# Designing a minibinder against Martelella gamma-glutamylcyclotransferase

The target is gamma-glutamylcyclotransferase from Martelella.

Target sequence: MKTFIYFSYGSNMLTERLEARCPSAIVIGAARLAGYGLRFTKLSDRDMSAKATIAPAVEERVFGVLYEIDLAELADLDRAEGAPKGYRRVELDGFERLSDRARQPAITYVEQPDHHDPKLRPYDWYLALVLAGARQNDLPADYIDGIAAQAFAVDPDPERKTRNEALVLLEKAGFTADGDFR

Starting binder sequence: MKKLRNLEDLEEALAQFERDFPRLAPHIQEIFRSYIADAKTEEDVQRILNIAQRFLDRMYADPDGGGYYDDQ

Co-folded model of the target and the binder:
Amino acid sequence: MKTFIYFSYGSNMLTERLEARCPSAIVIGAARLAGYGLRFTKLSDRDMSAKATIAPAVEERVFGVLYEIDLAELADLDRAEGAPKGYRRVELDGFERLSDRARQPAITYVEQPDHHDPKLRPYDWYLALVLAGARQNDLPADYIDGIAAQAFAVDPDPERKTRNEALVLLEKAGFTADGDFR
Amino acid sequence: MKKLRNLEDLEEALAQFERDFPRLAPHIQEIFRSYIADAKTEEDVQRILNIAQRFLDRMYADPDGGGYYDDQ
Repeated sequence: MKTFIYFSYGSNMLTERLEARCPSAIVIGAARLAGYGLRFTKLSDRDMSAKATIAPAVEERVFGVLYEIDLAELADLDRAEGAPKGYRRVELDGFERLSDRARQPAITYVEQPDHHDPKLRPYDWYLALVLAGARQNDLPADYIDGIAAQAFAVDPDPERKTRNEALVLLEKAGFTADGDFR
Repeated sequence: MKKLRNLEDLEEALAQFERDFPRLAPHIQEIFRSYIADAKTEEDVQRILNIAQRFLDRMYADPDGGGYYDDQ
């Protein structure tokens, strides 16, 4: 069976969320990417909020989760992420596994230039998913604090399907609606 | 409709967007009002109209969100 390695830095760090899209996904572990910074600037065509991306930033680093996924699911992952429309898939080789400091090449996704909007904010439920995934995978506490300090918008639509799915998933995975451990 | 070529094209595209505008949720309307208020150039207007077109296309094509997350 052929597989690919995927680095998640956003809401897909919560394993239950990624498994809904890619049932073959297996957690390898937490990893670090130096020279990039986490940004909430990817414009969502669905809901006009900001989603996560990464961008070059010399003095920063991104933490996230490495997954191994069946290659047959690569097209499904692209589709779920709206690639190549809003995100583009890239391969980077600078990921360092936290467990053993080994370098691990992986694919990830970065925002397309025409979906960059630094004025929007992530919705509260999206940020909660990112926080939950970061906590579930024991990312460094100062990094999690940085995510928790991100300015967000309370979603004004209480019937938004993606919001309600996120809340169900957070509860099922053992997190509050804010992305804290229960 | 990725790029408009002249001022008349921009004005026509804006007029089409304004016909759809009342059907948008209030918070979406506020976002687009803010974009319009900040626009300085034809390039800014083109960007706004491209964003609006993508949002409207998504809103009409997939109201239930059929497995498409568009997030990381």

All structures and outcomes described here are computed predictions, not measurements.

## Round 1: Positions 58 and 65

Binder Arg58 to Glu and Gly65 to Tyr together make predicted affinity fall sharply. In the parent sequence, Arg58 lies on the third helix against target Asp45 and Arg46, while Gly65, in the loop that follows, makes a backbone hydrogen bond to Arg46. The mutant has no reliable modelled placement on the target. Glutamate might be repelled by Asp45, or tyrosine might restrict a loop that needs glycine's flexibility. The starting design remains the parent.

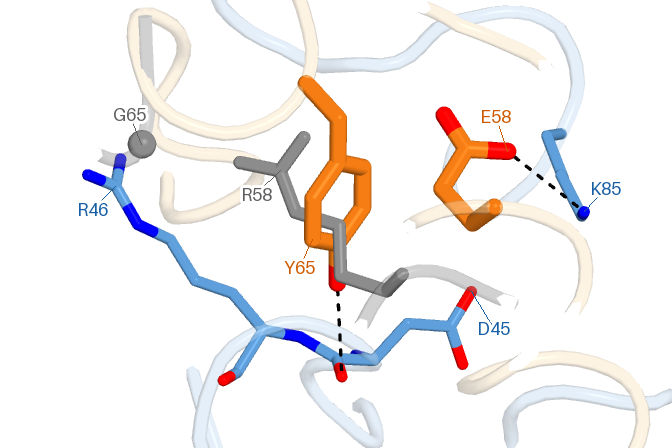
Binder Arg58 to Glu and Gly65 to Tyr near target Asp45, Arg46 and Lys85, with old side chains in gray, new ones in orange and target residues in blue. In every panel, a dashed line is a polar contact in that particular model; the discussion ignores those that don't recur across predictions.

## Round 2: Positions 51 and 70

With binder Ile51 to Lys and Asp70 to Thr, predicted affinity drops steeply. Ile51, on the third helix, normally rests against target Leu43 and Met48, a nonpolar setting poorly suited to a charge. Asp70, in the binder's tail, hydrogen-bonds to target Ser44 and the backbone of Asp45 and Arg46, a network that neutral, branched threonine may not reproduce. No trustworthy complex emerges to distinguish these explanations, and both mutations are discarded.

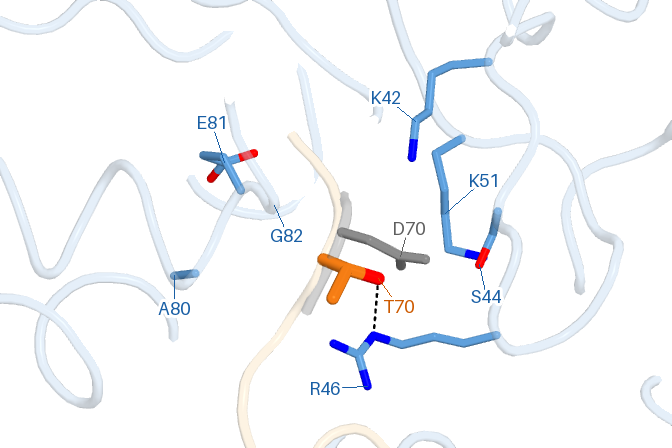
Binder Asp70 to Thr among target Lys42, Ser44, Arg46 and Ala80.

## Round 3: Positions 27 and 51

Pairing binder His27 to Tyr with Ile51 to Lys brings a large fall in predicted affinity. In the parent, His27 on the second helix hydrogen-bonds to target Tyr123 and touches Pro156, where a larger ring might fit badly. The mutant's position is again uncertain. Lys51 is common to this round and the last, which casts suspicion on a charge beside target Leu43 and Met48 without isolating it. The parent stands.

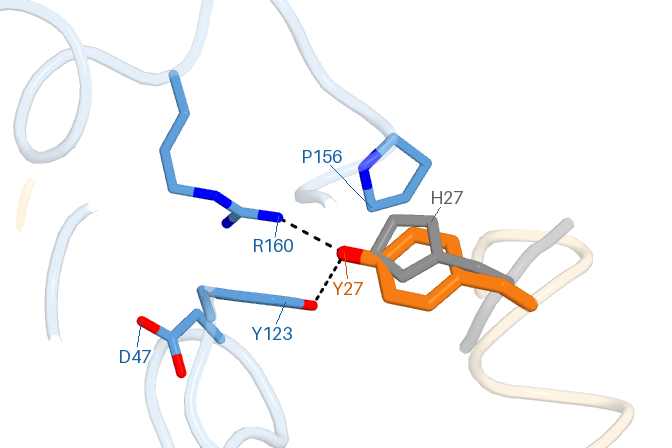
Binder His27 to Tyr near target Asp47, Tyr123, Pro156 and Arg160.

## Round 4: Position 24

Binder Leu24 to Asp raises predicted affinity. The leucine, on the second helix, has no persistent partner, whereas the aspartate forms a salt bridge with target Arg160, despite lying near the negative Asp157. Next door, binder Arg23 gains salt bridges to target Asp157 and Glu159, although binder Tyr69 stops packing against target Ala80. The gain probably comes from two adjacent, opposite charges complementing a target loop that carries both kinds. This design becomes the parent sequence.

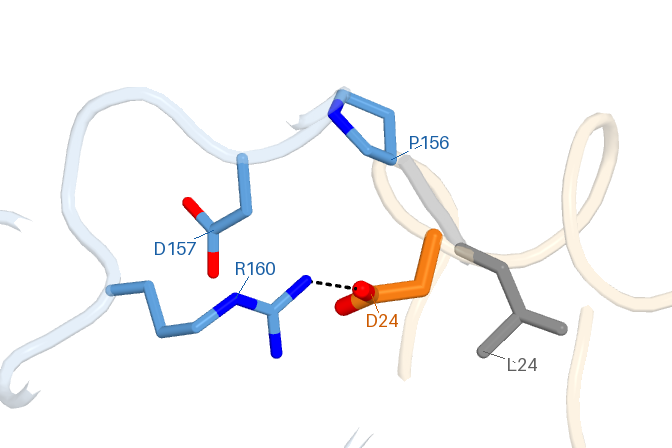
Binder Leu24 to Asp near target Pro156, Asp157 and Arg160, with the old binder laid onto the new pose.

## Round 5: Positions 35 and 54

Predicted affinity falls when binder Tyr35 to His is combined with Arg54 to Asp. On the second helix, histidine keeps the tyrosine's hydrogen bond to target Asp117 and touches Lys119, but no longer reaches Met48. On the third, Asp54 gives up the arginine's salt bridge to target Asp45 and its contacts with Asp114 and His115. It finds a new partner in target Lys85, yet now sets one acid beside another at Asp45. Either lost packing or repulsion could be responsible, and neither mutation is kept.

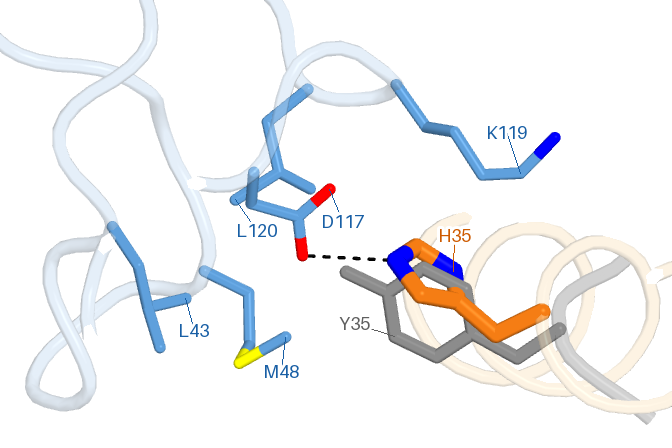
Binder Tyr35 to His near target Leu43, Met48, Asp117, Lys119 and Leu120.

## Round 6: Positions 23 and 54

Binder Arg23 to Lys and Arg54 to Phe lower predicted affinity greatly. Lys23, in the loop before the second helix, retains the salt bridge to target Glu159 but loses the one to Asp157, perhaps because an amine spans two acids less easily than arginine's broad tip. Phe54 lies against target Asp45 and Lys85 but can form neither the old salt bridge to Asp45 nor the hydrogen bond to the Asp114 backbone. Both replacements at 54 thus remove a charge pair, though each comes with another mutation. The parent is unchanged.

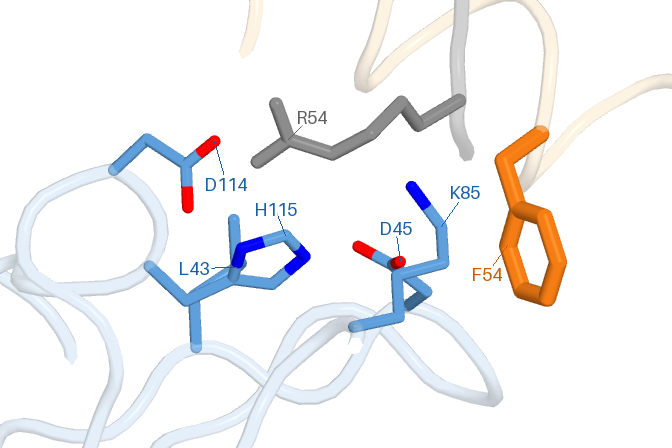
Binder Arg54 to Phe near target Leu43, Asp45, Lys85, Asp114 and His115.

## Round 7: Position 36

Binder Ile36 to Val leaves predicted affinity essentially level. Neither side chain makes lasting contact with the target from this spot on the second helix, so trimming one carbon plausibly matters little. The parent keeps Ile36.

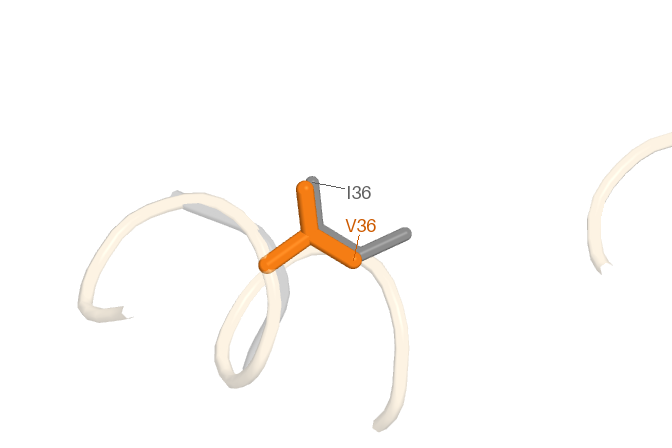
Binder Ile36 to Val, with no target residue near enough to be drawn.

## Round 8: Positions 28 and 64

A fall in predicted affinity follows binder Ile28 to Phe and Asp64 to Glu. Phe28, on the second helix, still meets target Met48 and adds Asp47, while Glu64, in the tail, only grazes the target Lys161 that aspartate rests against. Elsewhere, the salt bridges from binder Arg23 to target Glu159 and binder Asp24 to target Arg160 disappear, as does packing between binder His27 and target Tyr123. The bulkier ring may displace this end of the helix, but its effect cannot be separated from that of Glu64. Both are dropped.

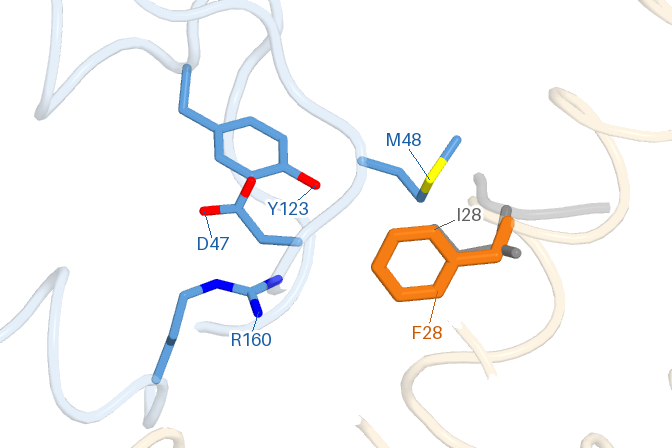
Binder Ile28 to Phe near target Asp47, Met48, Tyr123 and Arg160.

## Round 9: Positions 55 and 70

Binder Phe55 to Glu with Asp70 to Thr sends predicted affinity far down. In the parent, Phe55 on the third helix covers target Arg46, Asp47 and Met48, and Asp70 makes a salt bridge to target Lys42 and a hydrogen bond to Ser44. The mutant cannot be placed with confidence. Glutamate would remove an aromatic surface and bring a negative charge toward Asp47, while threonine cannot pair ionically with Lys42. Either could be costly, and the parent is retained.

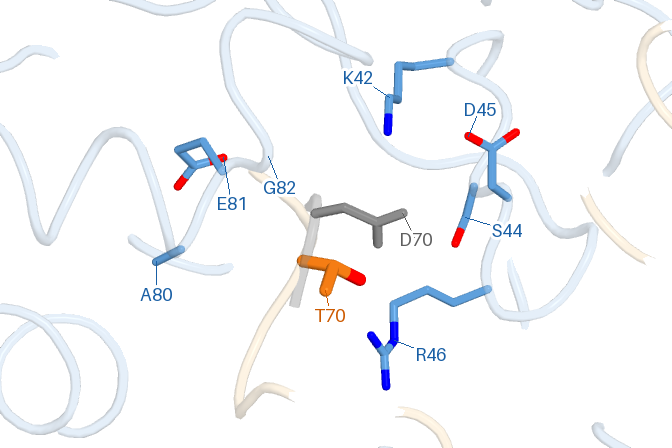
Binder Asp70 to Thr near target Lys42, Ser44, Asp45, Arg46 and Ala80.

## Round 10: Positions 23 and 32

After binder Arg23 to Glu and Phe32 to Met, predicted affinity declines. Glu23 has no stable contact, as might be expected of an acid facing target Asp157 and Glu159, and the neighboring bridge from binder Asp24 to target Arg160 also goes. On the second helix, Met32 only brushes target Met48, against which phenylalanine packs. Both a charged and a nonpolar contact suffer, so the cause stays unassigned. Neither mutation goes forward.

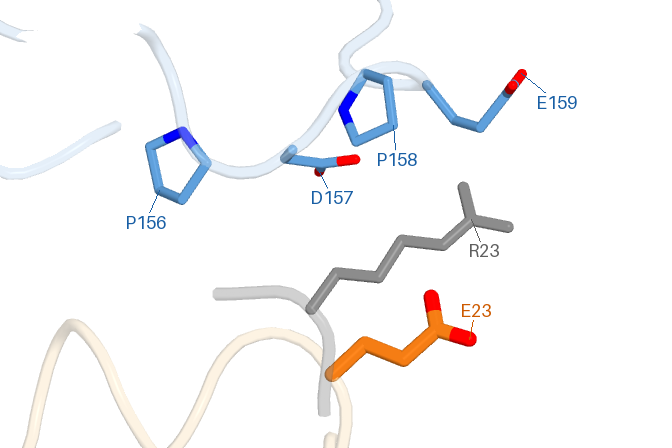
Binder Arg23 to Glu beside target Pro156, Asp157, Pro158 and Glu159.

## Round 11: Position 47

Binder Arg47 to Thr makes no appreciable difference to predicted affinity. From the third helix, the arginine hydrogen-bonds to the backbone of target His116 and forms a salt bridge with Asp117, and threonine keeps neither. These bonds apparently add little, perhaps because water satisfies the same groups about as well. Arg47 stays in the parent.

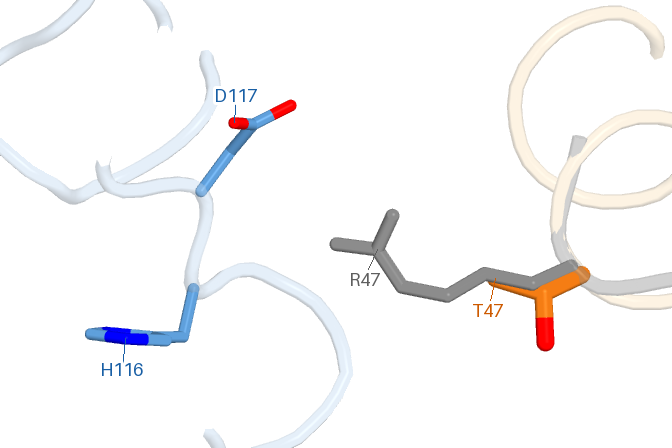
Binder Arg47 to Thr near target His116 and Asp117.

## Round 12: Positions 24 and 59

Predicted affinity holds roughly steady with binder Asp24 to Glu and Met59 to Ile. Glu24 lies against target Asp157 and lacks the salt bridge to Arg160. On the third helix, Ile59 loses the methionine's marginal contact with target Arg46. Unless the mutations offset each other, the benefit of an acid at 24 seems not to depend on that one bridge, and may owe something to the bridges made by binder Arg23, which persist. The parent remains as it is.

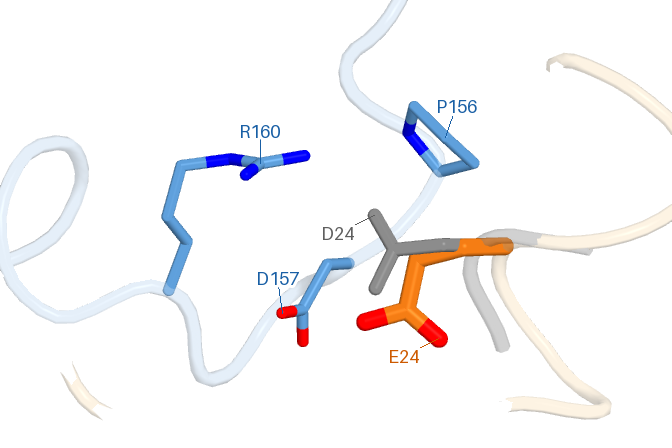
Binder Asp24 to Glu near target Pro156, Asp157 and Arg160.

## Round 13: Positions 32 and 55

Binder Phe32 to Ile and Phe55 to Met produce a steep fall in predicted affinity. Ile32 scarcely reaches target Met48, and Met55 keeps Met48 but loses Arg46 and Asp47. Binder Tyr35 also leaves Met48, and binder Asp70 loses its hydrogen bond to target Ser44. Both new residues are hydrophobic, which suggests that this patch needs the breadth of an aromatic ring at one or both positions. The parent keeps both phenylalanines.

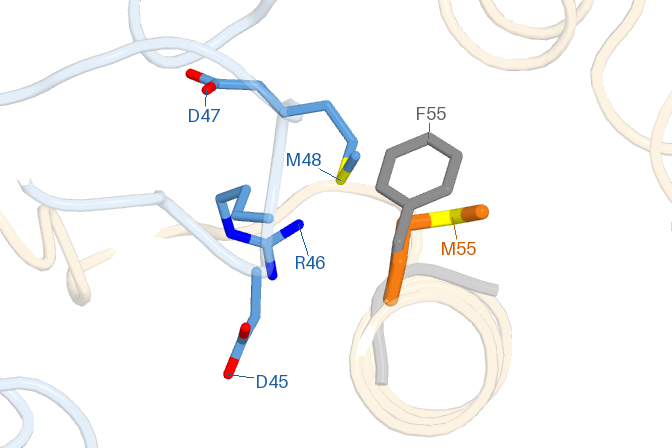
Binder Phe55 to Met near target Asp45, Arg46, Asp47 and Met48.

## Round 14: Positions 59 and 62

With binder Met59 to Lys and Asp62 to Asn, predicted affinity rises. Lys59 exchanges a faint contact with target Arg46 for a place near the like-charged Arg160, and loop position 62 has no regular partner before or after. These contacts do not explain the gain. Binder Gly66 does acquire a backbone hydrogen bond to target Arg46, so the tail may settle differently. Both mutations enter the parent sequence.

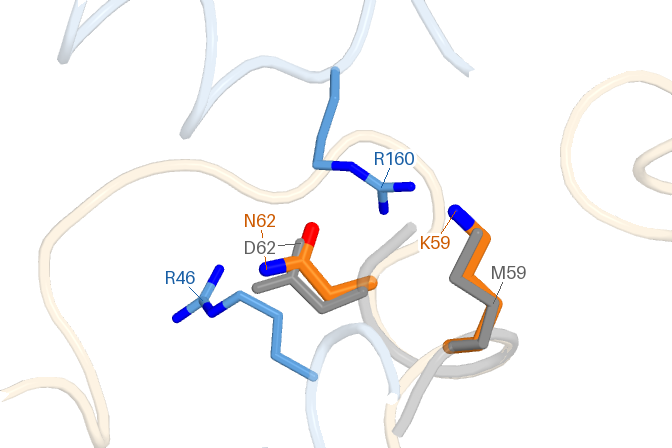
Binder Met59 to Lys and Asp62 to Asn, with target Arg46 and Arg160.

## Round 15: Positions 55 and 58

Binder Phe55 to Tyr and Arg58 to Ile together increase predicted affinity. Tyr55 preserves the aromatic packing on target Arg46, Asp47 and Met48. Ile58 still lies against target Asp45 and Arg46, but without putting a positive charge beside Arg46, and relief of that repulsion is a plausible cause. Nearby, binder Arg47 takes over from Arg54 in hydrogen-bonding to the backbone of target Asp114. The pair is carried into the parent.

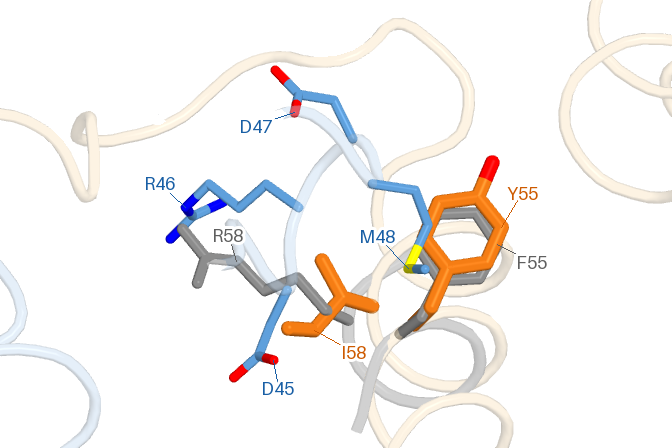
Binder Phe55 to Tyr and Arg58 to Ile against target Asp45, Arg46, Asp47 and Met48.

## Round 16: Position 28

Binder Ile28 to Met reduces predicted affinity. Both side chains pack against target Met48, so the contacts offer no clear explanation. Taken with round 8, the result suggests that compact, branched isoleucine fits better than a longer or bulkier residue. The parent retains Ile28.

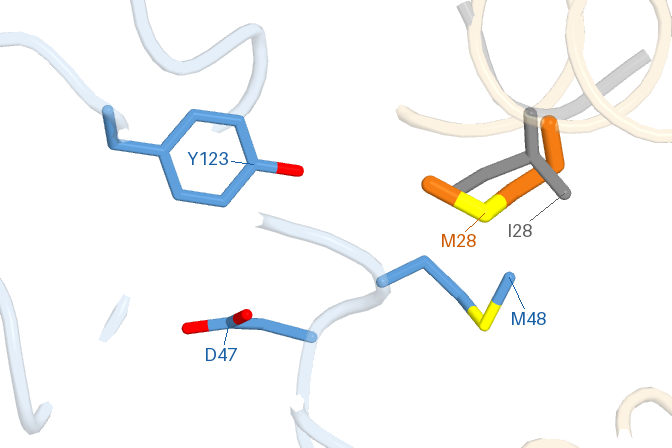
Binder Ile28 to Met near target Asp47, Met48 and Tyr123.

## Round 17: Positions 55 and 68

Binder Tyr55 to Phe with Tyr68 to Arg leaves predicted affinity about where it is. Phe55 covers the same three target residues as tyrosine. In the tail, Arg68 still lies against target Arg79 but trades a hydrogen bond for a like-charge approach, while gaining a backbone hydrogen bond to Arg46. The hydroxyl at 55 appears dispensable, which points toward Ile58 in round 15, although the change at 68 prevents a clean comparison. The parent is kept.

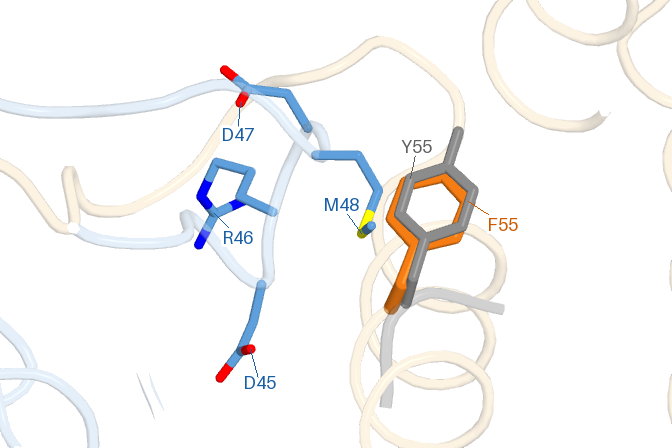
Binder Tyr55 to Phe near target Asp45, Arg46, Asp47 and Met48.

## What the target favors

The best design is that of round 15, carrying Leu24 to Asp, Phe55 to Tyr, Arg58 to Ile, Met59 to Lys and Asp62 to Asn. Its modelled interface is confident, and its predicted affinity is far above that of the start.

Final binder sequence: MKKLRNLEDLEEALAQFERDFPRDAPHIQEIFRSYIADAKTEEDVQRILNIAQRYLDIKYANPDGGGYYDDQ

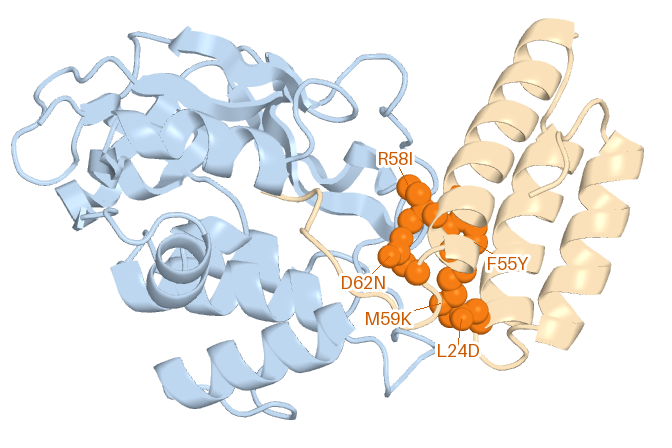
The whole final complex, with the target in pale blue, the binder in pale orange and side chains that differ from the start as orange spheres.

The predictions favor a nonpolar cluster around target Met48, formed by binder Ile28, Ile31, Phe32, Tyr35, Ile51 and either Phe or Tyr at 55. Around it, they favor matched charges: binder Arg23 facing target Asp157 and Glu159, an acid at binder 24 near target Arg160, and binder Arg54 against target Asp45. Uncharged binder Ile58 suits the surface beside target Arg46. Binder Lys59 and Asn62 help as a pair, while positions 36 and 47 tolerate the changes tried.

In the tail, binder Asp70 engages target Lys42 and Ser44. Binder Asp71 pairs with target Arg17 and Arg21, and binder Gln72 nestles among target Tyr9, Glu81, Tyr87 and Tyr109, though neither is tested by mutation.

The predictions disfavor methionine at binder 28. With less certainty, because the evidence comes from paired mutations, they also argue against charges at 51 or 55, loss of the rings at 32 and 55, replacement of Arg23 or Arg54, and threonine in place of Asp70.